Substitutions in a nanobody against a DUF4325 domain-containing protein

The target was a DUF4325 domain-containing protein from Eubacteriales.

Target sequence: MMDNSIVLEFDKSIPNLAGYEYGVSIYEEQIKGKLDISKNFEIEFPDYIEMIASSFVQGLFSDIVNQIGLANTESRLTIKAATLDIAESIKRKL

Starting nanobody (numbered sequentially, not by an antibody scheme): EVQLVESGGGLVQAGGSLRLSCAASGFIFSINTMYWYRQAPGKEREWVAAIESDGTTDYADSVKGRFTISRDNSKNTVYLQMNSLKPEDTAVYYCNVQVLRPGLRPEAYWGQGTQVTVSS

Modelled complex:
Amino acid sequence: MMDNSIVLEFDKSIPNLAGYEYGVSIYEEQIKGKLDISKNFEIEFPDYIEMIASSFVQGLFSDIVNQIGLANTESRLTIKAATLDIAESIKRKL
Amino acid sequence: EVQLVESGGGLVQAGGSLRLSCAASGFIFSINTMYWYRQAPGKEREWVAAIESDGTTDYADSVKGRFTISRDNSKNTVYLQMNSLKPEDTAVYYCNVQVLRPGLRPEAYWGQGTQVTVSS
Repeated sequence: MMDNSIVLEFDKSIPNLAGYEYGVSIYEEQIKGKLDISKNFEIEFPDYIEMIASSFVQGLFSDIVNQIGLANTESRLTIKAATLDIAESIKRKL
Repeated sequence: EVQLVESGGGLVQAGGSLRLSCAASGFIFSINTMYWYRQAPGKEREWVAAIESDGTTDYADSVKGRFTISRDNSKNTVYLQMNSLKPEDTAVYYCNVQVLRPGLRPEAYWGQGTQVTVSS
């Protein structure tokens, strides 16, 4: 298995990806322990996601940043999203 | 109780401008991201703009360069300045916030909306 990648899933009854603690809960439920962060890794946001608040991104990546640092997180992380603009927007909020 | 009250909608000619306001209460405004959504007749509600607690903004592609979201934390109010309006901007505009509650699950709150009608 060379696929070091996660596709995130969200409860559509919650309209916005916002809130630090919500970000942490998604990380713990869907990412923690499922990626090798010593290598390049990928996180994919479903195509219906158009906007993500910086507080959510901070919570989502907080444990990874604590473990490997911001510079390594930025260099190892690829974000996939509906468009390249959305993916860049998410990555800028690290 | 969380309350969001939109105002400032109306009828305007294409090319015109309107400024919407959303007065907020019942939550800590200054730390929450505020959103504008809109819903045109017969269509699903769509995201328009967001403004984060630090002032960072983002916009749907259809409104970039024409709409500006802003906030005044001293008045617990978020604004949407709409310029170069087009008939396709005709919709009910909703203010929205997603507030974290004790017990983990975020809750979304919506205003009742303000009608914007853009005539050609």

The structures and binding effects described here, however plausible, were computed rather than measured.

The first mutant, N96→K/P106→V, had lower predicted affinity than the starting nanobody. In the binder's CDR3, N96 had hydrogen-bonded to target N16, and P106 had rested against target I14 and Y22. A long, charged lysine may have fitted poorly in place of a small amide, but the mutant could not be placed reliably on the target, and the effects of the two substitutions could not be separated.

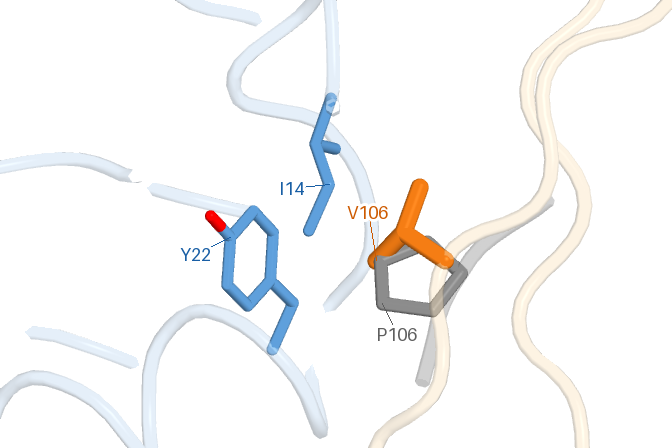
P106→V beside target I14 and Y22, with the mutant laid onto the earlier pose, the old side chain in gray, the new one in orange and target residues in blue. Throughout, dashed lines are the polar contacts of just the one model drawn; the text follows the consensus of the predictions, so the two can differ.

Predicted affinity also fell with N96→S alone. Serine is polar but shorter than asparagine, so it may have been unable to reach target N16. The modelled binding mode was too uncertain to confirm this.

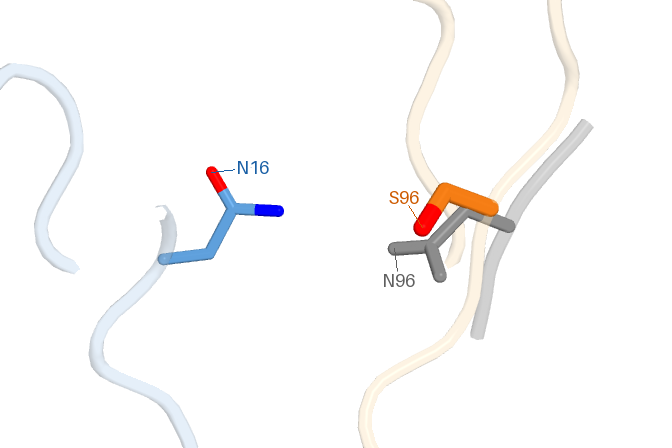
N96→S beside target N16.

With G103→P in CDR3, predicted affinity rose, and this mutant became the parent for subsequent substitutions. Neither glycine nor proline made steady contact with the target. Elsewhere, binder Y35 gained a hydrogen bond to target N16 and binder E52 to the backbone of target S55, while the salt bridge from binder R105 to target D11 disappeared. Proline restricts the backbone far more than glycine does, so it may have helped indirectly by holding the loop in a suitable shape.

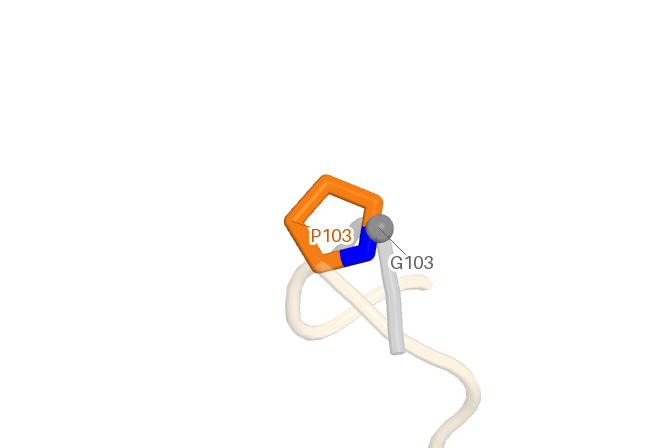
G103→P, with the earlier binder laid onto the new pose and no target residue near enough to draw.

Y35→R in CDR1 caused a large fall in predicted affinity. The parent's tyrosine had lain against target N16 and M51 and hydrogen-bonded to N16. No dependable pose emerged for the mutant, but a positive charge would plausibly be costly to bury between these neutral residues.

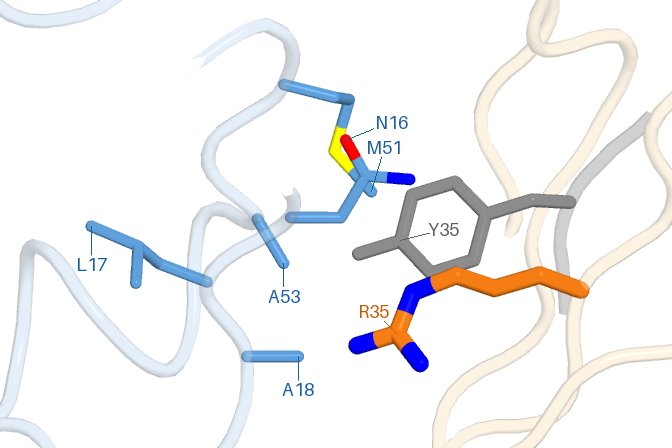
Y35→R among target N16, L17, A18, M51 and A53.

For T33→V/D58→F, predicted affinity fell steeply. Binder T33 had only grazed target A18, A53 and S55, whereas D58, in CDR2, had formed a salt bridge with target K93. Phenylalanine cannot replace that charge pair, which offered one explanation. However, the mutant's placement was uncertain, and the loss of the threonine hydroxyl could also have mattered.

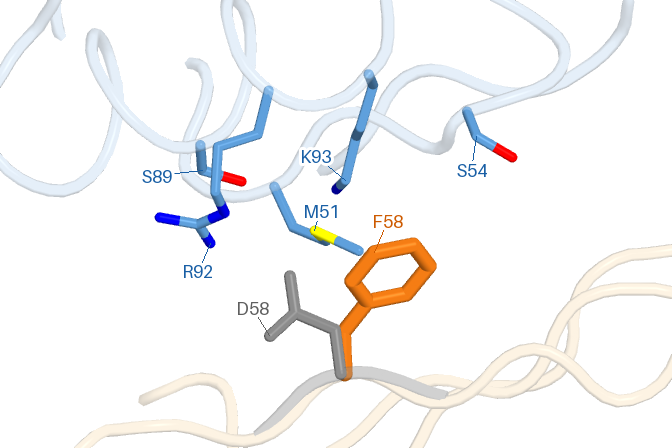
D58→F near target M51, S54, S89, R92 and K93, with the mutant laid onto the parent's pose.

The double substitution Y35→R/E52→Q lowered predicted affinity greatly. Besides the tyrosine next to target N16, it replaced a CDR2 glutamate that had contacted target A53 and S54 and hydrogen-bonded to the S54 side chain and the backbone of S54 and S55. The new contacts could not be assigned with confidence. Since Y35→R had caused a large fall by itself, the result said little about E52→Q.

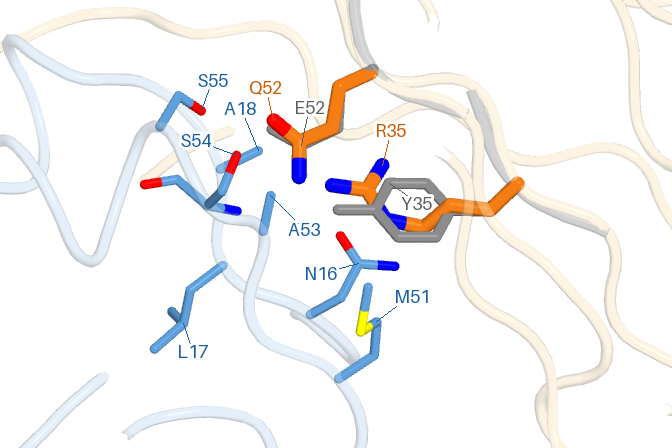
Y35→R/E52→Q laid onto the parent's pose, with target N16, L17, A18, M51, A53, S54 and S55.

Predicted affinity fell with L100→V in CDR3. Leucine had packed against target Y22, a helix residue that valine scarcely reached. Both side chains are hydrophobic, so the likely shortcoming was valine's shorter length.

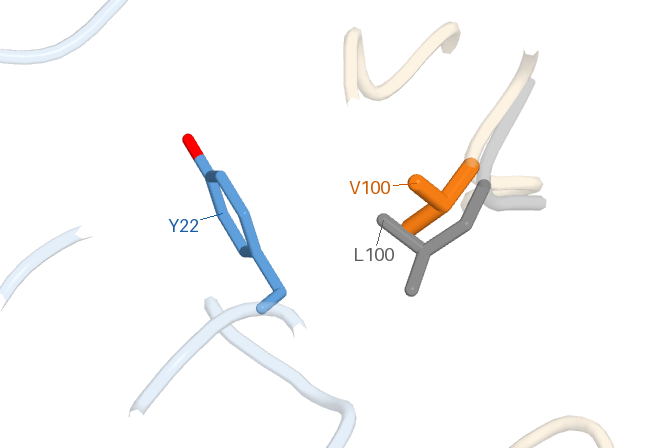
L100→V beside target Y22.

A108→Y in CDR3 raised predicted affinity greatly and was carried forward with P103. Alanine had only brushed target S13 and P15, whereas tyrosine lay along target I14, P15 and N16 and hydrogen-bonded to the N16 backbone. Hydrogen bonds also appeared from binder Y37 to the target P15 backbone, from binder Q98 to the target A18 backbone, and from the binder W47 backbone to target E50, although binder P106 lost its packing with target I14. The large ring probably filled unused space beside this target loop while offering a polar partner to its main chain.

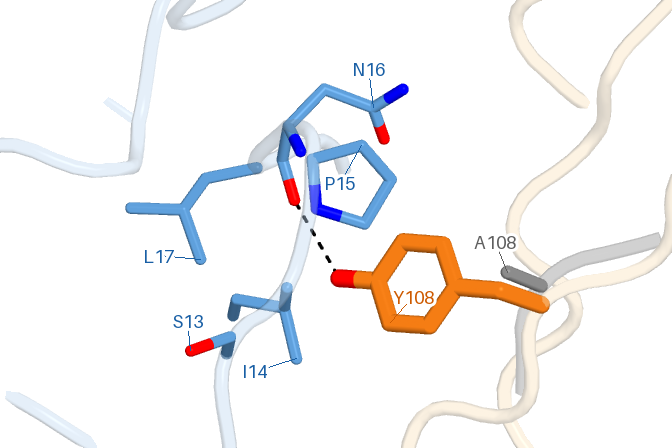
A108→Y beside target S13, I14, P15, N16 and L17.

The mutant T56→E/L104→V fell below the new parent in predicted affinity. In CDR2, E56 formed a hydrogen bond to target S54, which threonine had hardly touched. In CDR3, V104 contacted target E21, Y22 and S25, where leucine had met only E21. The bond from the binder W47 backbone to target E50 was lost, but the contacts as a whole did not explain the fall.

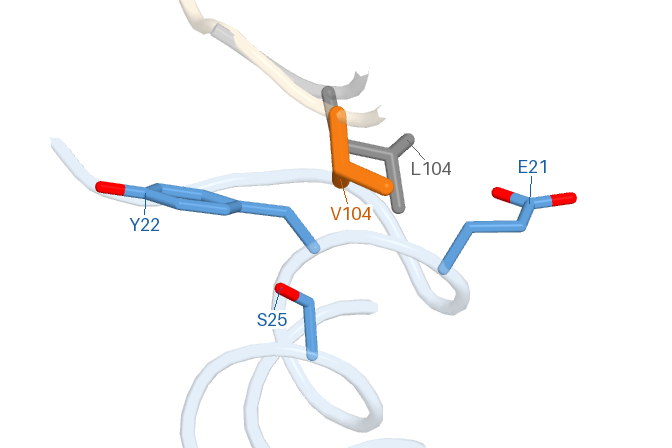
L104→V beside target E21, Y22 and S25.

A sharp fall in predicted affinity followed Q98→F in CDR3. Phenylalanine kept the packing against target A18 and also reached target Y22, but could not reproduce glutamine's hydrogen bond to the A18 backbone. Binder Y37 also lost its bond to the target P15 backbone. Extra nonpolar contact apparently did not compensate for leaving these backbone groups without their partners.

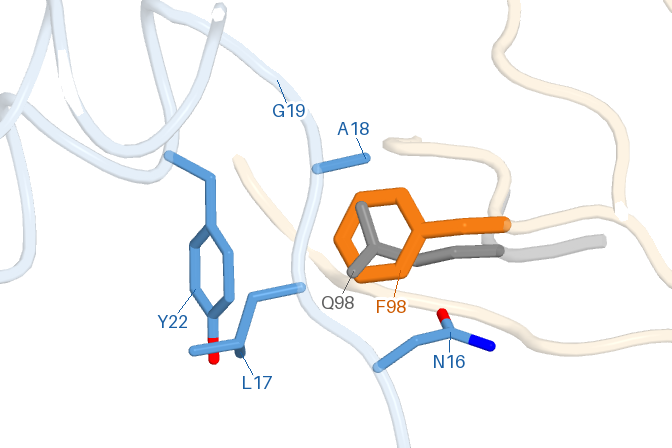
Q98→F among target N16, L17, A18, G19 and Y22.

Predicted affinity rose with Y35→I/L104→V, and both substitutions joined the parent. Isoleucine kept the packing with target N16 and M51 without tyrosine's hydrogen bond, and V104 again spanned target E21, Y22 and S25. Binder T33 gained packing with target A18, and binder E52 with target S55. Binder Y37 stopped packing against target P15, and the bond from binder W47 to target E50 was lost. Because L104→V had also been present in a mutant that fell, the contrast suggested that Y35→I helped, that T56→E hurt, or both. None of the three was tested alone.

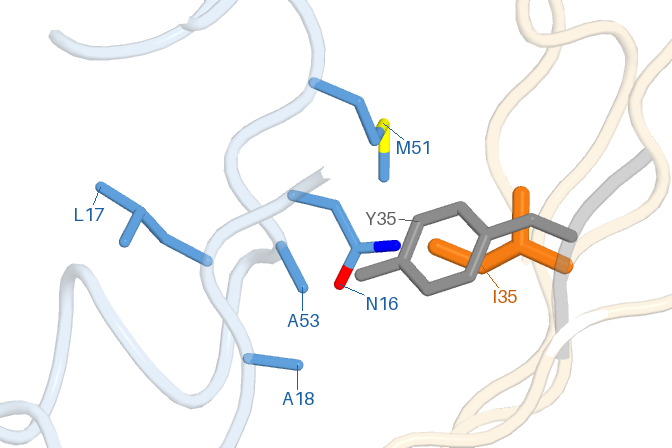
Y35→I among target N16, L17, A18, M51 and A53.

D58→N/V104→G brought predicted affinity far below that of the parent. Neutral N58 rested against target M51 instead of forming the salt bridge with target K93, and G104 kept no steady contact with the target helix at E21, Y22 and S25. Binder I35 and E52 lost their packing with target M51 and S55, respectively, while binder Y37 regained its packing with target P15. The missing charge, the missing side chain or a more flexible CDR3 could each have contributed.

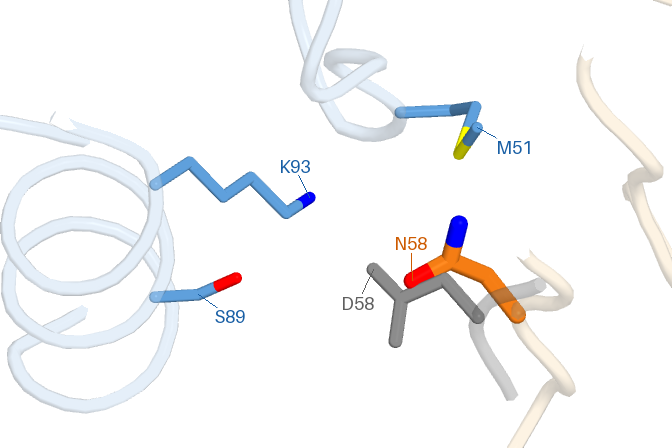
D58→N near target M51, S89 and K93.

With L100→A, predicted affinity fell. Alanine lost leucine's contact with target Y22, and binder V104, though unchanged, no longer packed against target E21, Y22 or S25. As with valine at position 100, a shorter side chain seemed insufficient, and leucine may also have helped to hold the rest of the loop against the helix.

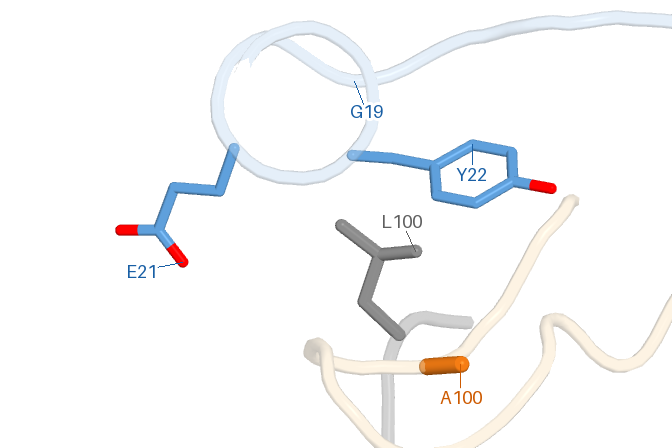
L100→A near target G19, E21 and Y22.

Predicted affinity dropped steeply with Y108→M. Methionine still lay against target I14, P15 and N16, but the hydrogen bond to the N16 backbone was gone. So were the bond from binder Y37 to the target P15 backbone and the packing of binder E52 and Q98 with target S55 and A18, respectively, although binder P106 returned to target I14. Together with the alanine comparison, this suggested that the site favored tyrosine's hydroxyl, its rigid ring or both over hydrophobic bulk alone.

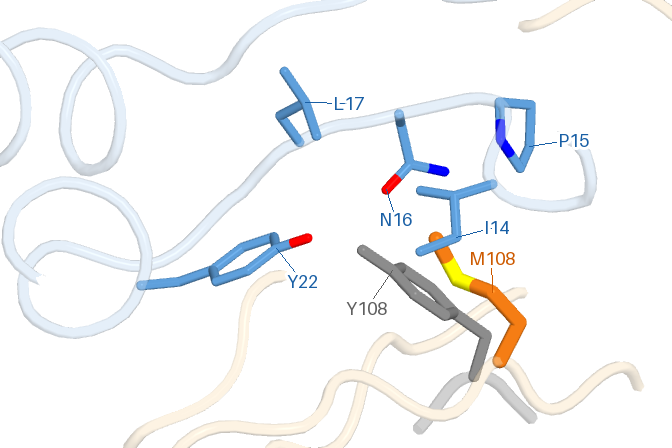
Y108→M among target I14, P15, N16, L17 and Y22.

On its own, E52→Q lowered predicted affinity. Glutamine hydrogen-bonded to the side chains of target S54 and S55 and to the S55 backbone, but lost the S54 backbone bond, and its packing shifted from S55 to S54. These serines begin a helix, where exposed backbone NH groups often favor a carboxylate. That may explain why a neutral amide did less well despite remaining hydrogen-bonded.

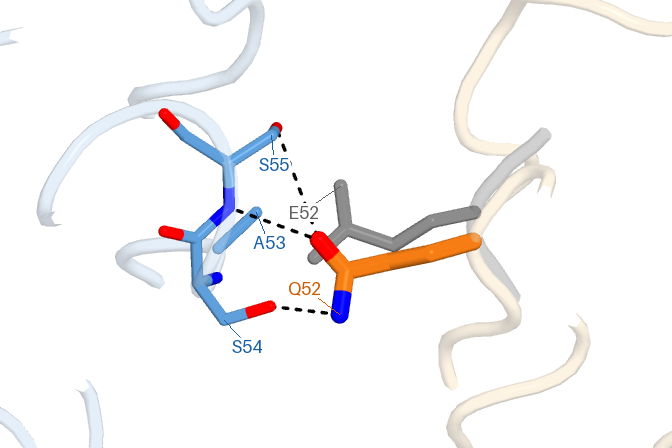
E52→Q beside target A53, S54 and S55.

D58→S/L100→V produced a large fall in predicted affinity. Serine gave up the salt bridge to target K93 and only skimmed target M51, while valine again made marginal contact with target Y22. Binder A50 gained packing with target M51, but binder T33, I35 and E52 lost theirs with target A18, M51 and S55, respectively. L100→V alone had cost less in an earlier parent, which suggested, without proving, an added penalty from D58→S.

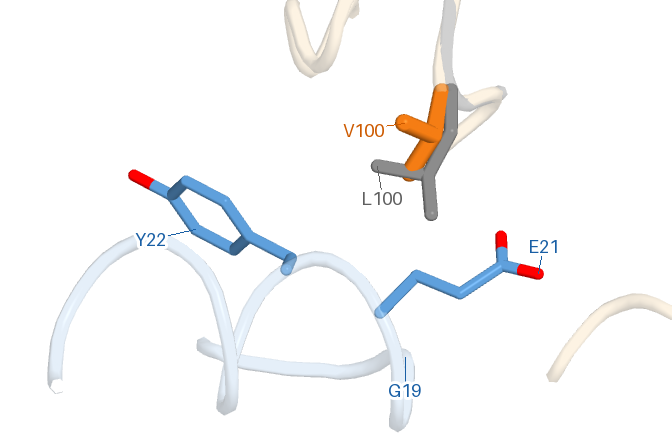
L100→V near target G19, E21 and Y22.

The best design overall was Y35→I/G103→P/L104→V/A108→Y, with a confidently modelled interface and a predicted affinity far above that of the starting nanobody.

Final sequence: EVQLVESGGGLVQAGGSLRLSCAASGFIFSINTMIWYRQAPGKEREWVAAIESDGTTDYADSVKGRFTISRDNSKNTVYLQMNSLKPEDTAVYYCNVQVLRPPVRPEYYWGQGTQVTVSS

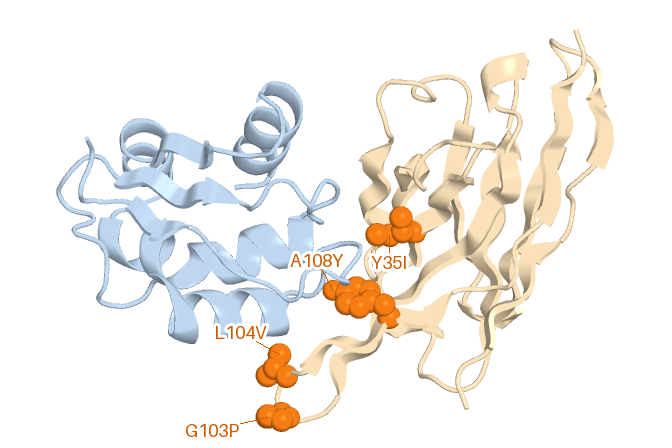
The whole final complex, with the target in pale blue, the binder in pale orange and the side chains of Y35→I/G103→P/L104→V/A108→Y as orange spheres.

Overall, the predictions favored a binder that both packed against the target loop from I14 to A18 and satisfied its polar groups. Tyrosine at binder position 108 gave the clearest gain there, alongside the amides of N96 and Q98 and the untested framework residues Y37 and W110. Binder position 35, between target N16 and M51, suited an uncharged packing residue such as isoleucine or tyrosine. At the target helix around Y22, the preferred CDR3 had leucine at 100 and proline at 103, the latter acting without steady contact. Valine at 104 covered that helix, although its own benefit was not isolated. Acidic residues were favored at binder position 52, facing target S54 and S55, and probably at 58, facing target K93, although 58 was changed only in double mutants.

The predictions argued against arginine at binder position 35, a shorter side chain at 100, removal of either acidic group, and replacement of the hydrogen-bonding residues at 96, 98 and 108, even where the substitute kept or extended the packing.